The target is an archaeal PadR family transcriptional regulator, or possibly one domain of it.

Target sequence: MLEKGSSPHPPRQMRFKLLILWILHQQPLHGYGILKKLEALSPASRKPTSGVIYTTLRRMEEHSVLTSEWEEKKGKKDRRIYHVTDKGEKLLKRGLLWLKKRIHVVQEMIKYYDRVFGEDANAESLSWED

Starting binder: GPLTLAELLEANPDEDPDVLFERGYRLFLSAARNGVGEPVIRDFVRYFPEKEFLLVWFDATPEEVEIWEREAERVRAQ

The predicted pose of the binder on its target:
């Protein structure tokens, strides 16, 4: 965010949704496994709580972005294993492509600004993927 | 380098997905509410073409969904 001490907006926690999809796209996992990976991928000031993550998983399942099934141990339900659905993969892909485009737009605007005002003598990083 | 993703996000807040998603979403809502910024509106509708994308990604309120529905219908009619 642009200001010290302020949060962007009441957290919509899109980062966790993105990371949940990214993690589960690689392998199905139970909720605790997802939480551990999210903690490892999060800055200390923004670590997830278990309540937030389980609520997020439930809502994503309600929208058919994820599915889950019980993993059984000795014939008893042990823990839920989450999978990304085809819809969830579509959300992940479109979310990532939109983020990519927004980063690219800013980079192009900066390149244009530098060219118009003649201030960029070091342009060695301008074309990452032309 | 040896920096973790968490350390990179802390050092580069403008590249944080939360920041990028929120900034883009707020820009879309502002454009739609003010009736300006047609390229911003069209871009958003192109990448999030279904109501569930708003509900899942942005936890959109009913008002925000209504705004999106009007813009999506308008854009598609063109």

All structures and outcomes here are computed predictions, and none has been tested by experiment.

## Candidate 1

Problem. In the starting binder, L5 rests on target L41, E10 grazes target P43 and S45, and F21 packs against target M14, G95, W98 and L99. How does L5Y + E10N + F21L compare?

Solution. It ranks worse, with no reliable pose, so the start remains the running best. Leucine may underfill the hydrophobic site of the F21 ring, though the other swaps could also be responsible.

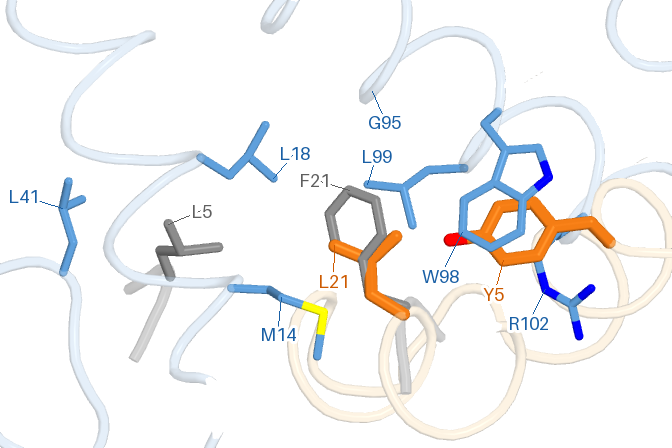
F21L and L5Y on the earlier pose near target M14, L41 and W98, with old side chains gray, new ones orange and target residues blue. These views use one predicted model apiece and draw its polar contacts as dashes; the discussion ignores those that don't recur across predictions.

## Candidate 2

Problem. Binder R23 has no lasting contact, D43 hydrogen-bonds to target W98 and pairs with K101, and Y47 lies against target L97, W98 and K101. What does R23E + D43I + Y47W do?

Solution. Computed binding goes down, and the swaps are dropped. The binder cannot be placed confidently. One plausible cost is that isoleucine can make neither of aspartate's polar interactions.

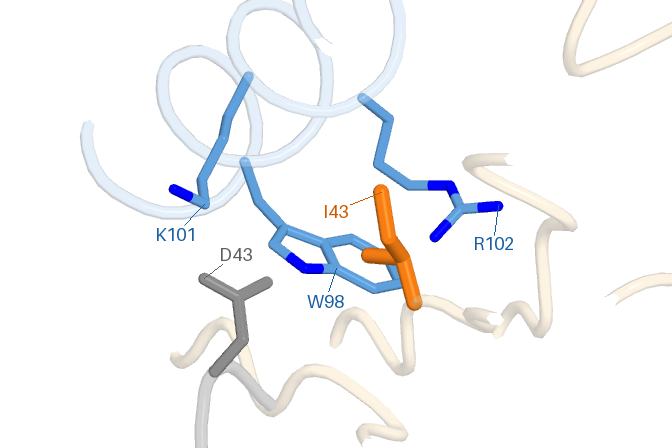
D43I on the earlier pose, beside target W98, K101 and R102.

## Candidate 3

Problem. Binder R26 makes no regular contact, Y47 packs against target L97, W98 and K101, and L55 touches target H63. Does R26S + Y47W + L55T help?

Solution. It is predicted to be harmful, and the start stays. The pose is again uncertain. Y47W appears in both this candidate and the previous one, so the larger ring may fit poorly, but it is never tested alone.

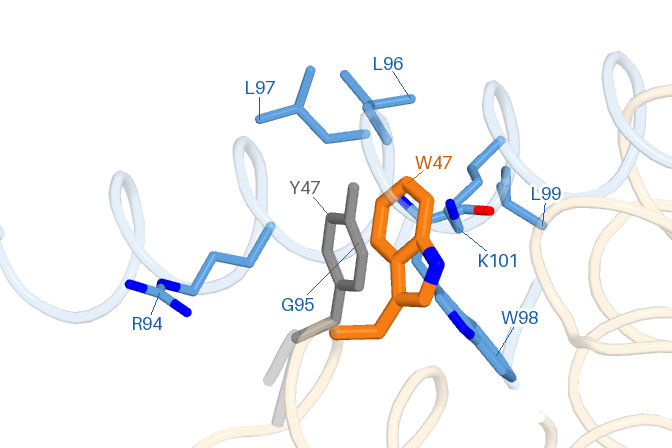
Y47W on the earlier pose, near target L97, W98 and K101.

## Candidate 4

Problem. Binder R26 has no stable partner, L27 brushes target R102, and F53 lies against target K90, L91 and R94. How does R26E + L27E + F53D fare?

Solution. Computed binding goes up sharply, making this the running best. D53 forms a salt bridge with target R94, while neither new glutamate finds a steady partner. The pose shifts: binder L9, N12 and E15 gain backbone hydrogen bonds with target R102, while L20 and F21 leave target L99. Added negative charge probably suits this basic surface, though the swaps share the credit.

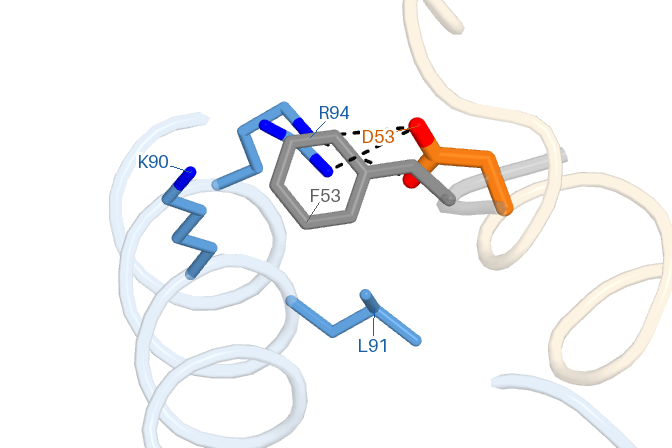
F53D beside target K90, L91 and R94.

## Candidate 5

Problem. Binder E22 now has no steady contact, E52 pairs with target K87 and touches V65 and L91, and W57 nestles among target M14, K17, L18, L21 and L91. What follows from E22Q + E52Y + W57Y?

Solution. The design is much less likely to bind, by the model, and candidate 4 stays. No dependable pose emerges. Losing the charge at 52 and shrinking the well-packed ring at 57 are both plausible causes.

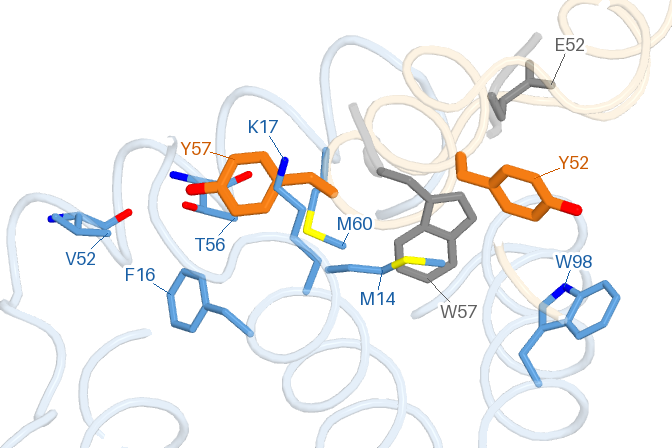
W57Y and E52Y on the earlier pose, with target M14, K17 and M60.

## Candidate 6

Problem. Binder D16, E52 and D53 form salt bridges with target R15, K87 and R94, respectively. How does D16W + E52D + D53R rank?

Solution. It ranks far worse and is set aside. Its placement is uncertain, but chemistry suggests reasons: one acid disappears, another shortens, and the third becomes a positive charge that could repel target R94.

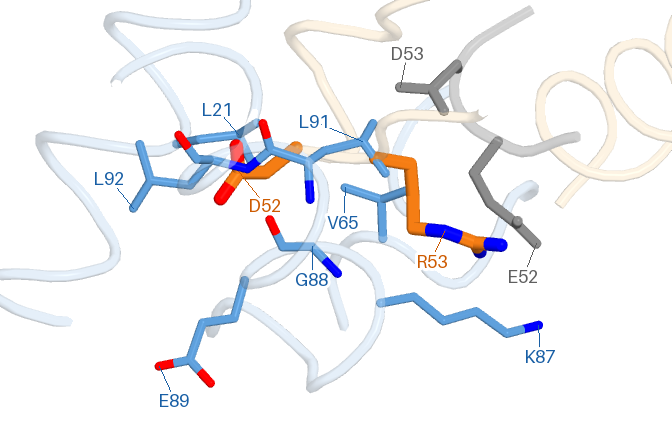
E52D and D53R on the earlier pose, near target V65, K87 and L91.

## Candidate 7

Problem. Binder N12 and E15 make backbone hydrogen bonds with target R102, and L55 rests on target H63. What is the effect of N12F + E15D + L55V?

Solution. The modelled interface deteriorates badly, so candidate 4 remains. With no trustworthy pose, the contacts cannot show which swap is responsible.

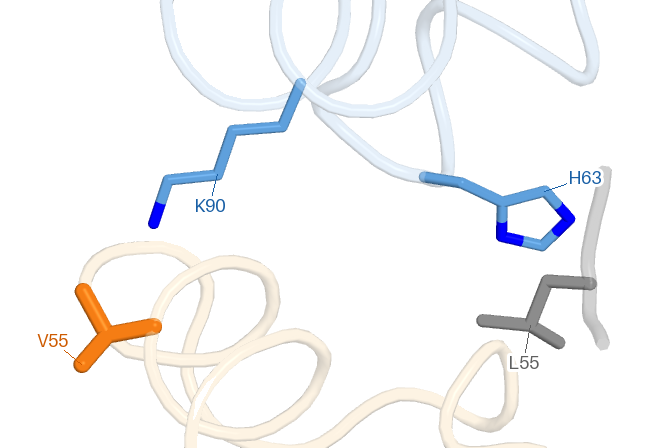
L55V on the earlier pose, near target H63 and K90.

## Candidate 8

Problem. Binder E15 has a backbone hydrogen bond with target R102, and P17 packs against that arginine. Binder V56 touches target K17, V65 and L91, with a backbone hydrogen bond to K17. What does E15D + P17I + V56F do?

Solution. The modelled interface improves, and this becomes the running best. In a shifted pose, D15 pairs with target R46 and I17 packs against target R15 and L18. F56 keeps the valine's contacts and also reaches target L21 and M60, suggesting that the ring fills spare hydrophobic space. Binder F21 gains target L18 and G95, while L9 and N12 release target R102. No swap is isolated, but E15D is evidently tolerable in this combination.

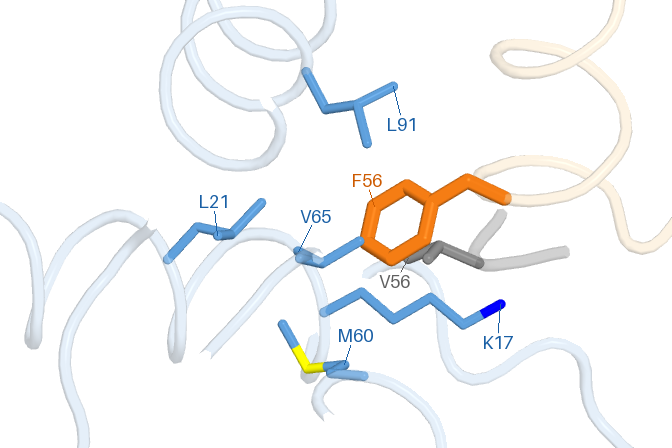
V56F among target K17, L21, M60, V65 and L91.

## Candidate 9

Problem. Binder P2 has no lasting contact, loop residue F48 packs against target W98, and E64 skims target H9 and R12. How does P2D + F48Y + E64Q compare?

Solution. It ranks worse, leaving candidate 8 in place. Y48 still meets target W98, Q64 still grazes target R12, and D2 finds no partner. These similar contacts do not explain the decline.

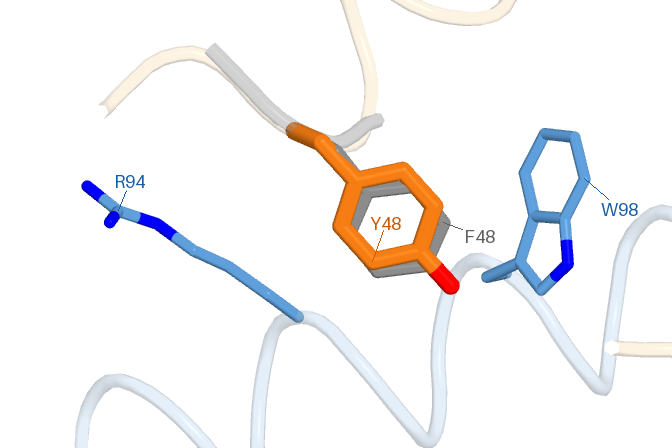
F48Y beside target R94 and W98.

## Candidate 10

Problem. Binder D18 hydrogen-bonds to the backbone of target M14 and R15, F21 packs against target M14, L18, G95 and W98, and E27 pairs with target R102. What happens with D18P + F21H + E27A?

Solution. Computed binding goes down steeply, and the swaps are discarded. P18 touches target R15 without the hydrogen bonds, H21 loses target L18 and G95, and A27 has no partner. Proline cannot replace aspartate's hydrogen bonding, and histidine is probably too small and polar for the hydrophobic site.

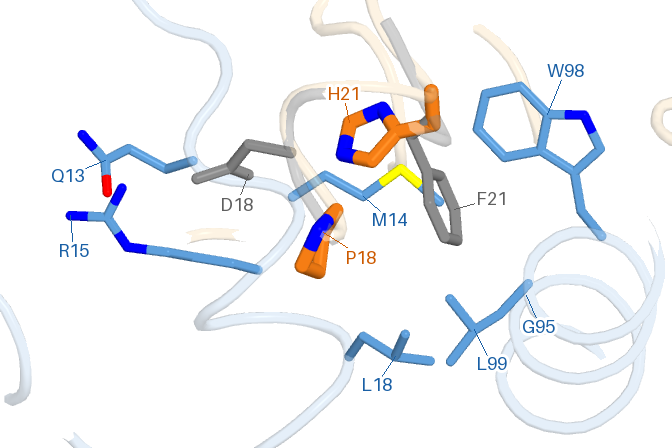
F21H and D18P near target M14, R15, L18 and W98.

## Candidate 11

Problem. Binder F48 lies against target W98, and D53 both packs and forms a salt bridge with target R94. Is F48L + D53E tolerated?

Solution. The pair is predicted to be very harmful, and candidate 8 stays. No convincing pose is found. Although hydrophobicity and charge are preserved, the ring at 48 or the shorter reach of aspartate at 53 may matter.

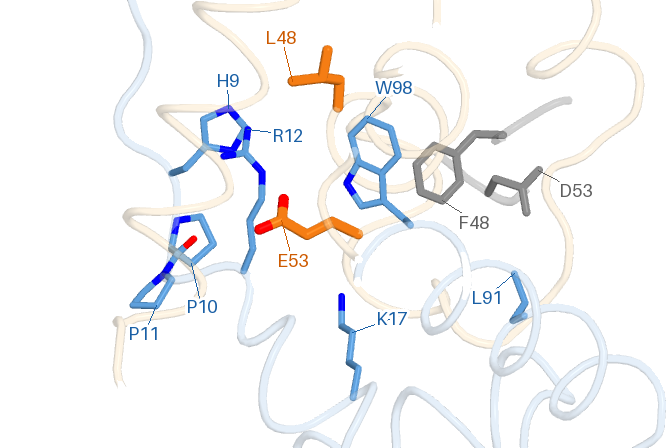
D53E and F48L on the earlier pose, with target K17, L91 and W98.

## Candidate 12

Problem. Binder E27 and D53 pair with target R102 and R94, while F56 sits among target K17, L21, M60, V65 and L91. What does restoring the starting residues with E27L + D53F + F56V do?

Solution. The result ranks far worse and is not kept. L27 has no steady partner, F53 returns to target K90, L91 and R94, and V56 falls short of target L21 and M60. Binder E50 also loses target R94. Weaker charge pairing and an emptier pocket probably both contribute.

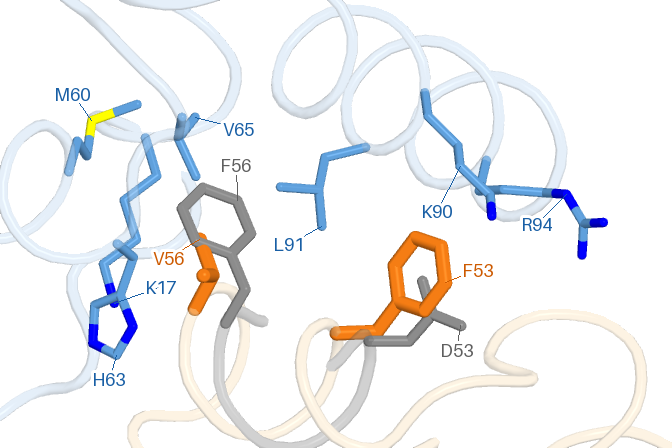
F56V and D53F near target M60, V65, L91 and R94.

## Candidate 13

Problem. Binder Y25 packs against target R12, D43 pairs with target K101, and F48 touches target W98. How does Y25A + D43E + F48N fare?

Solution. By the model it is far less likely to bind, so the running best holds. The pose is unresolved. Removing the aromatic rings probably costs packing, and the longer acid may also fit differently.

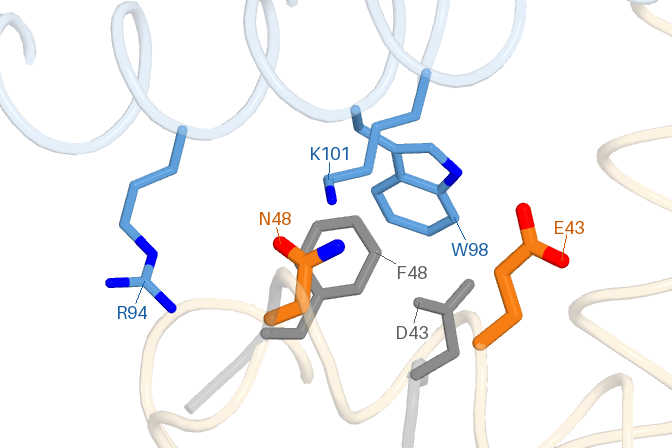
F48N and D43E near target R94, W98 and K101.

## Candidate 14

Problem. Binder G1 has no regular contact, D15 pairs with target R46, and E50 forms salt bridges with target K90 and R94. What comes of G1D + D15N + E50R?

Solution. Computed binding goes down, and candidate 8 stays. D1 and N15 have no steady partners, and R50 only brushes target K90 and L91. Binder D53 loses its bridge to target R94 too. A positive charge facing this basic helix likely unsettles the neighbouring pairs.

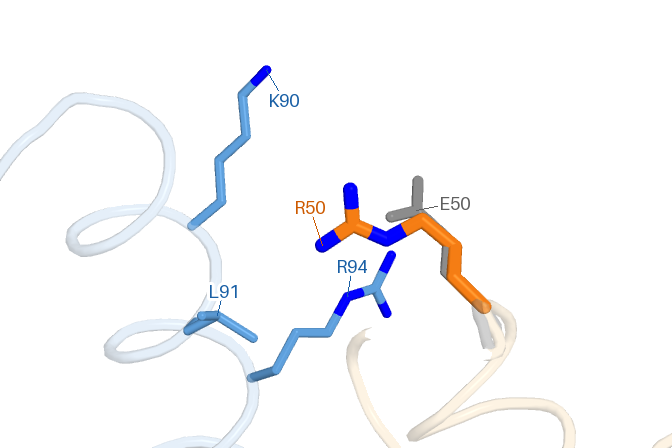
E50R beside target K90, L91 and R94.

## Candidate 15

Problem. Binder P2 has no stable partner, D59 pairs with target K17, and E64 lightly touches target H9 and R12. How does P2Y + D59Y + E64H rank?

Solution. It ranks far worse and is dropped. The binder has no reliable placement. Losing the salt bridge to target K17 is a reasonable suspect, since the other positions contribute little contact.

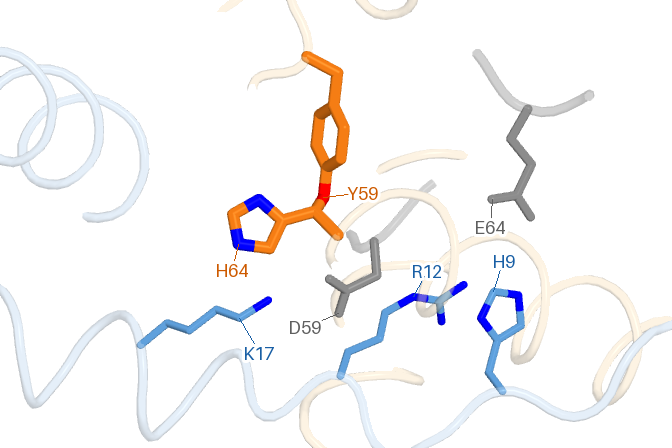
D59Y and E64H on the earlier pose, near target H9, R12 and K17.

## Candidate 16

Problem. Binder G1 has no lasting contact, and F48 rests on target W98. Binder L20 packs against target R102 and I103, with a backbone hydrogen bond to R102. What does G1K + L20H + F48I do?

Solution. The modelled interface deteriorates, so candidate 8 remains. The pose moves, H20 retains only its packing on target R102, I48 scarcely reaches target W98, and K1 finds no partner. Polar histidine and branched isoleucine may cover these hydrophobic surfaces less well.

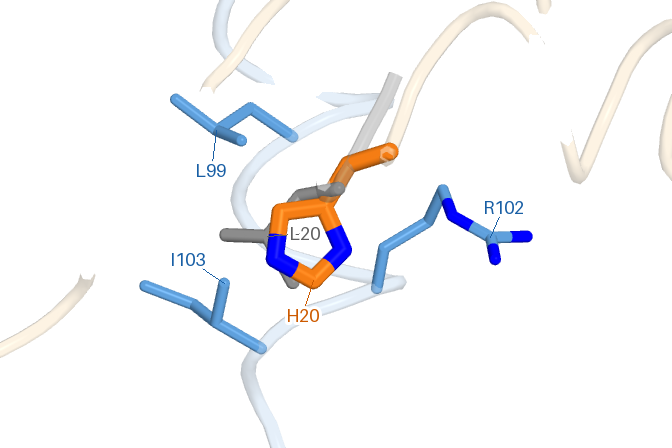
L20H beside target L99, R102 and I103.

## Candidate 17

Problem. Binder F21 contacts target M14, L18, G95 and W98, while F58 packs against target M14 and makes a backbone hydrogen bond with R12. What is the effect of F21K + F58L?

Solution. The swaps are predicted to be strongly harmful and are not kept. In a shifted pose, K21 holds only target M14, which L58 hardly touches. Salt bridges to target R12, K101 and R102 vanish. Lysine likely suits neither the hydrophobic site nor its positive surroundings.

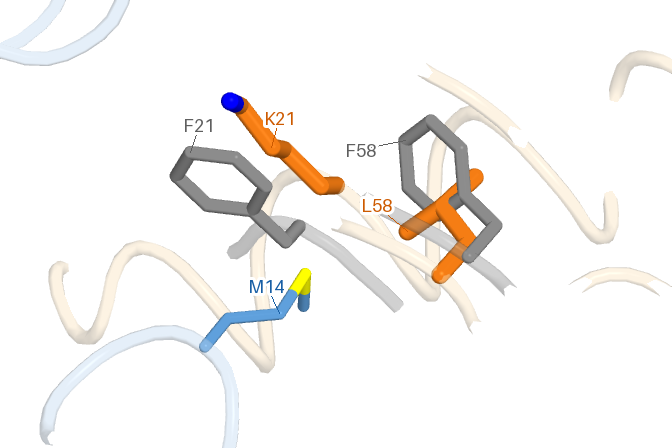
F21K and F58L beside target M14, with the old binder overlaid on the new pose.

## Candidate 18

Problem. Binder R23 grazes target R102, E27 forms a salt bridge with it, and E64 brushes target H9 and R12. How does R23N + E27K + E64W compare?

Solution. It ranks about the same, and candidate 8 stays. N23 and W64 have no steady contacts, and K27 puts a like charge near target R102. The bridge from 27 therefore seems dispensable, although removing binder R23's charge, or a new bridge between binder D18 and target R15, may compensate.

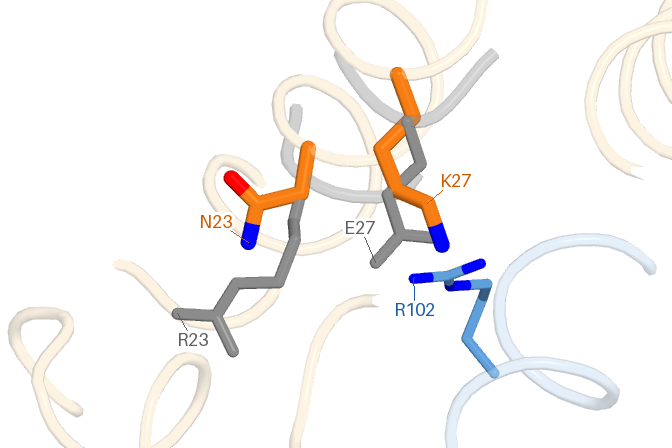
E27K and R23N beside target R102.

## Candidate 19

Problem. Binder E22 now pairs with target R12, and R23 lightly touches target R102. What does E22Y + R23Q do?

Solution. Computed binding goes up, and this becomes the running best. Y22 packs against target M14, while Q23 still grazes target R102. Binder D18 gains a salt bridge with target R15, F21 a backbone hydrogen bond with target W98, and F48 packing on target R94, although F58 loses its contacts. Covering the methionine and removing a positive charge near arginine could each help.

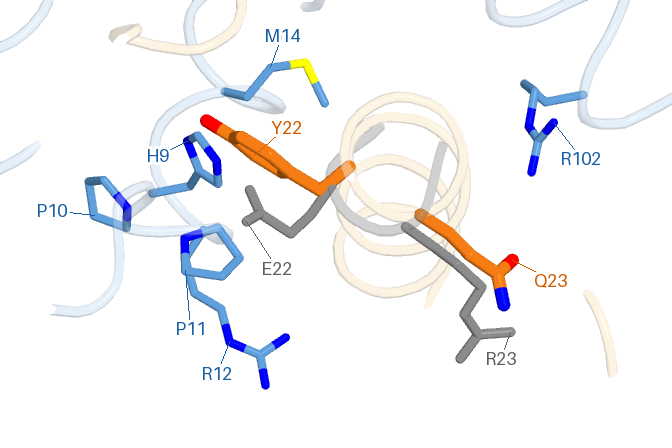
E22Y and R23Q near target R12, M14 and R102.

## What the predictions favor

Candidate 19 is the overall best, ranking far better than the start with a confidently predicted interface. It carries E15D + P17I + E22Y + R23Q + R26E + L27E + F53D + V56F.

Final binder: GPLTLAELLEANPDDDIDVLFYQGYEEFLSAARNGVGEPVIRDFVRYFPEKEDLLFWFDATPEEVEIWEREAERVRAQ

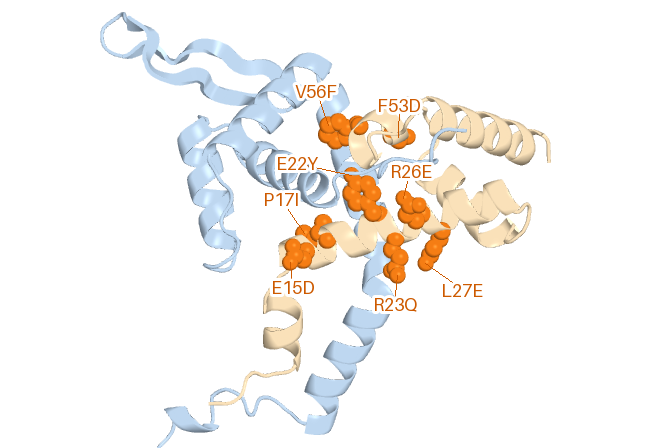
The final complex, with the target pale blue, the binder pale orange and side chains that differ from the start as orange spheres.

The predictions favor a hydrophobic centre ringed by acids, though the swaps come in groups and individual preferences remain inferences. Binder F21, F56 and W57 supply large rings for the surface formed by target M14, L18, L21, M60, L91, G95 and W98. Binder Y47 and F48 cover target W98, an aliphatic L20 meets target L99 and I103, and I17 and Y22 add packing around target M14.

At the rim, the favored binder has carboxylates facing the target's basic residues: D15 with R46, D18 with R15, D43 with K101, E50 with K90 and R94, E52 with K87, D53 with R94, and D59 with K17. Acids at binder positions 22 and 27 appear optional.

The predictions argue against smaller or polar replacements at binder positions 20, 21, 56 and 57, and against positive charge at 50 or 53. Even conservative swaps deserve caution, since every candidate that replaces binder Y47, F48 or D53 ranks worse.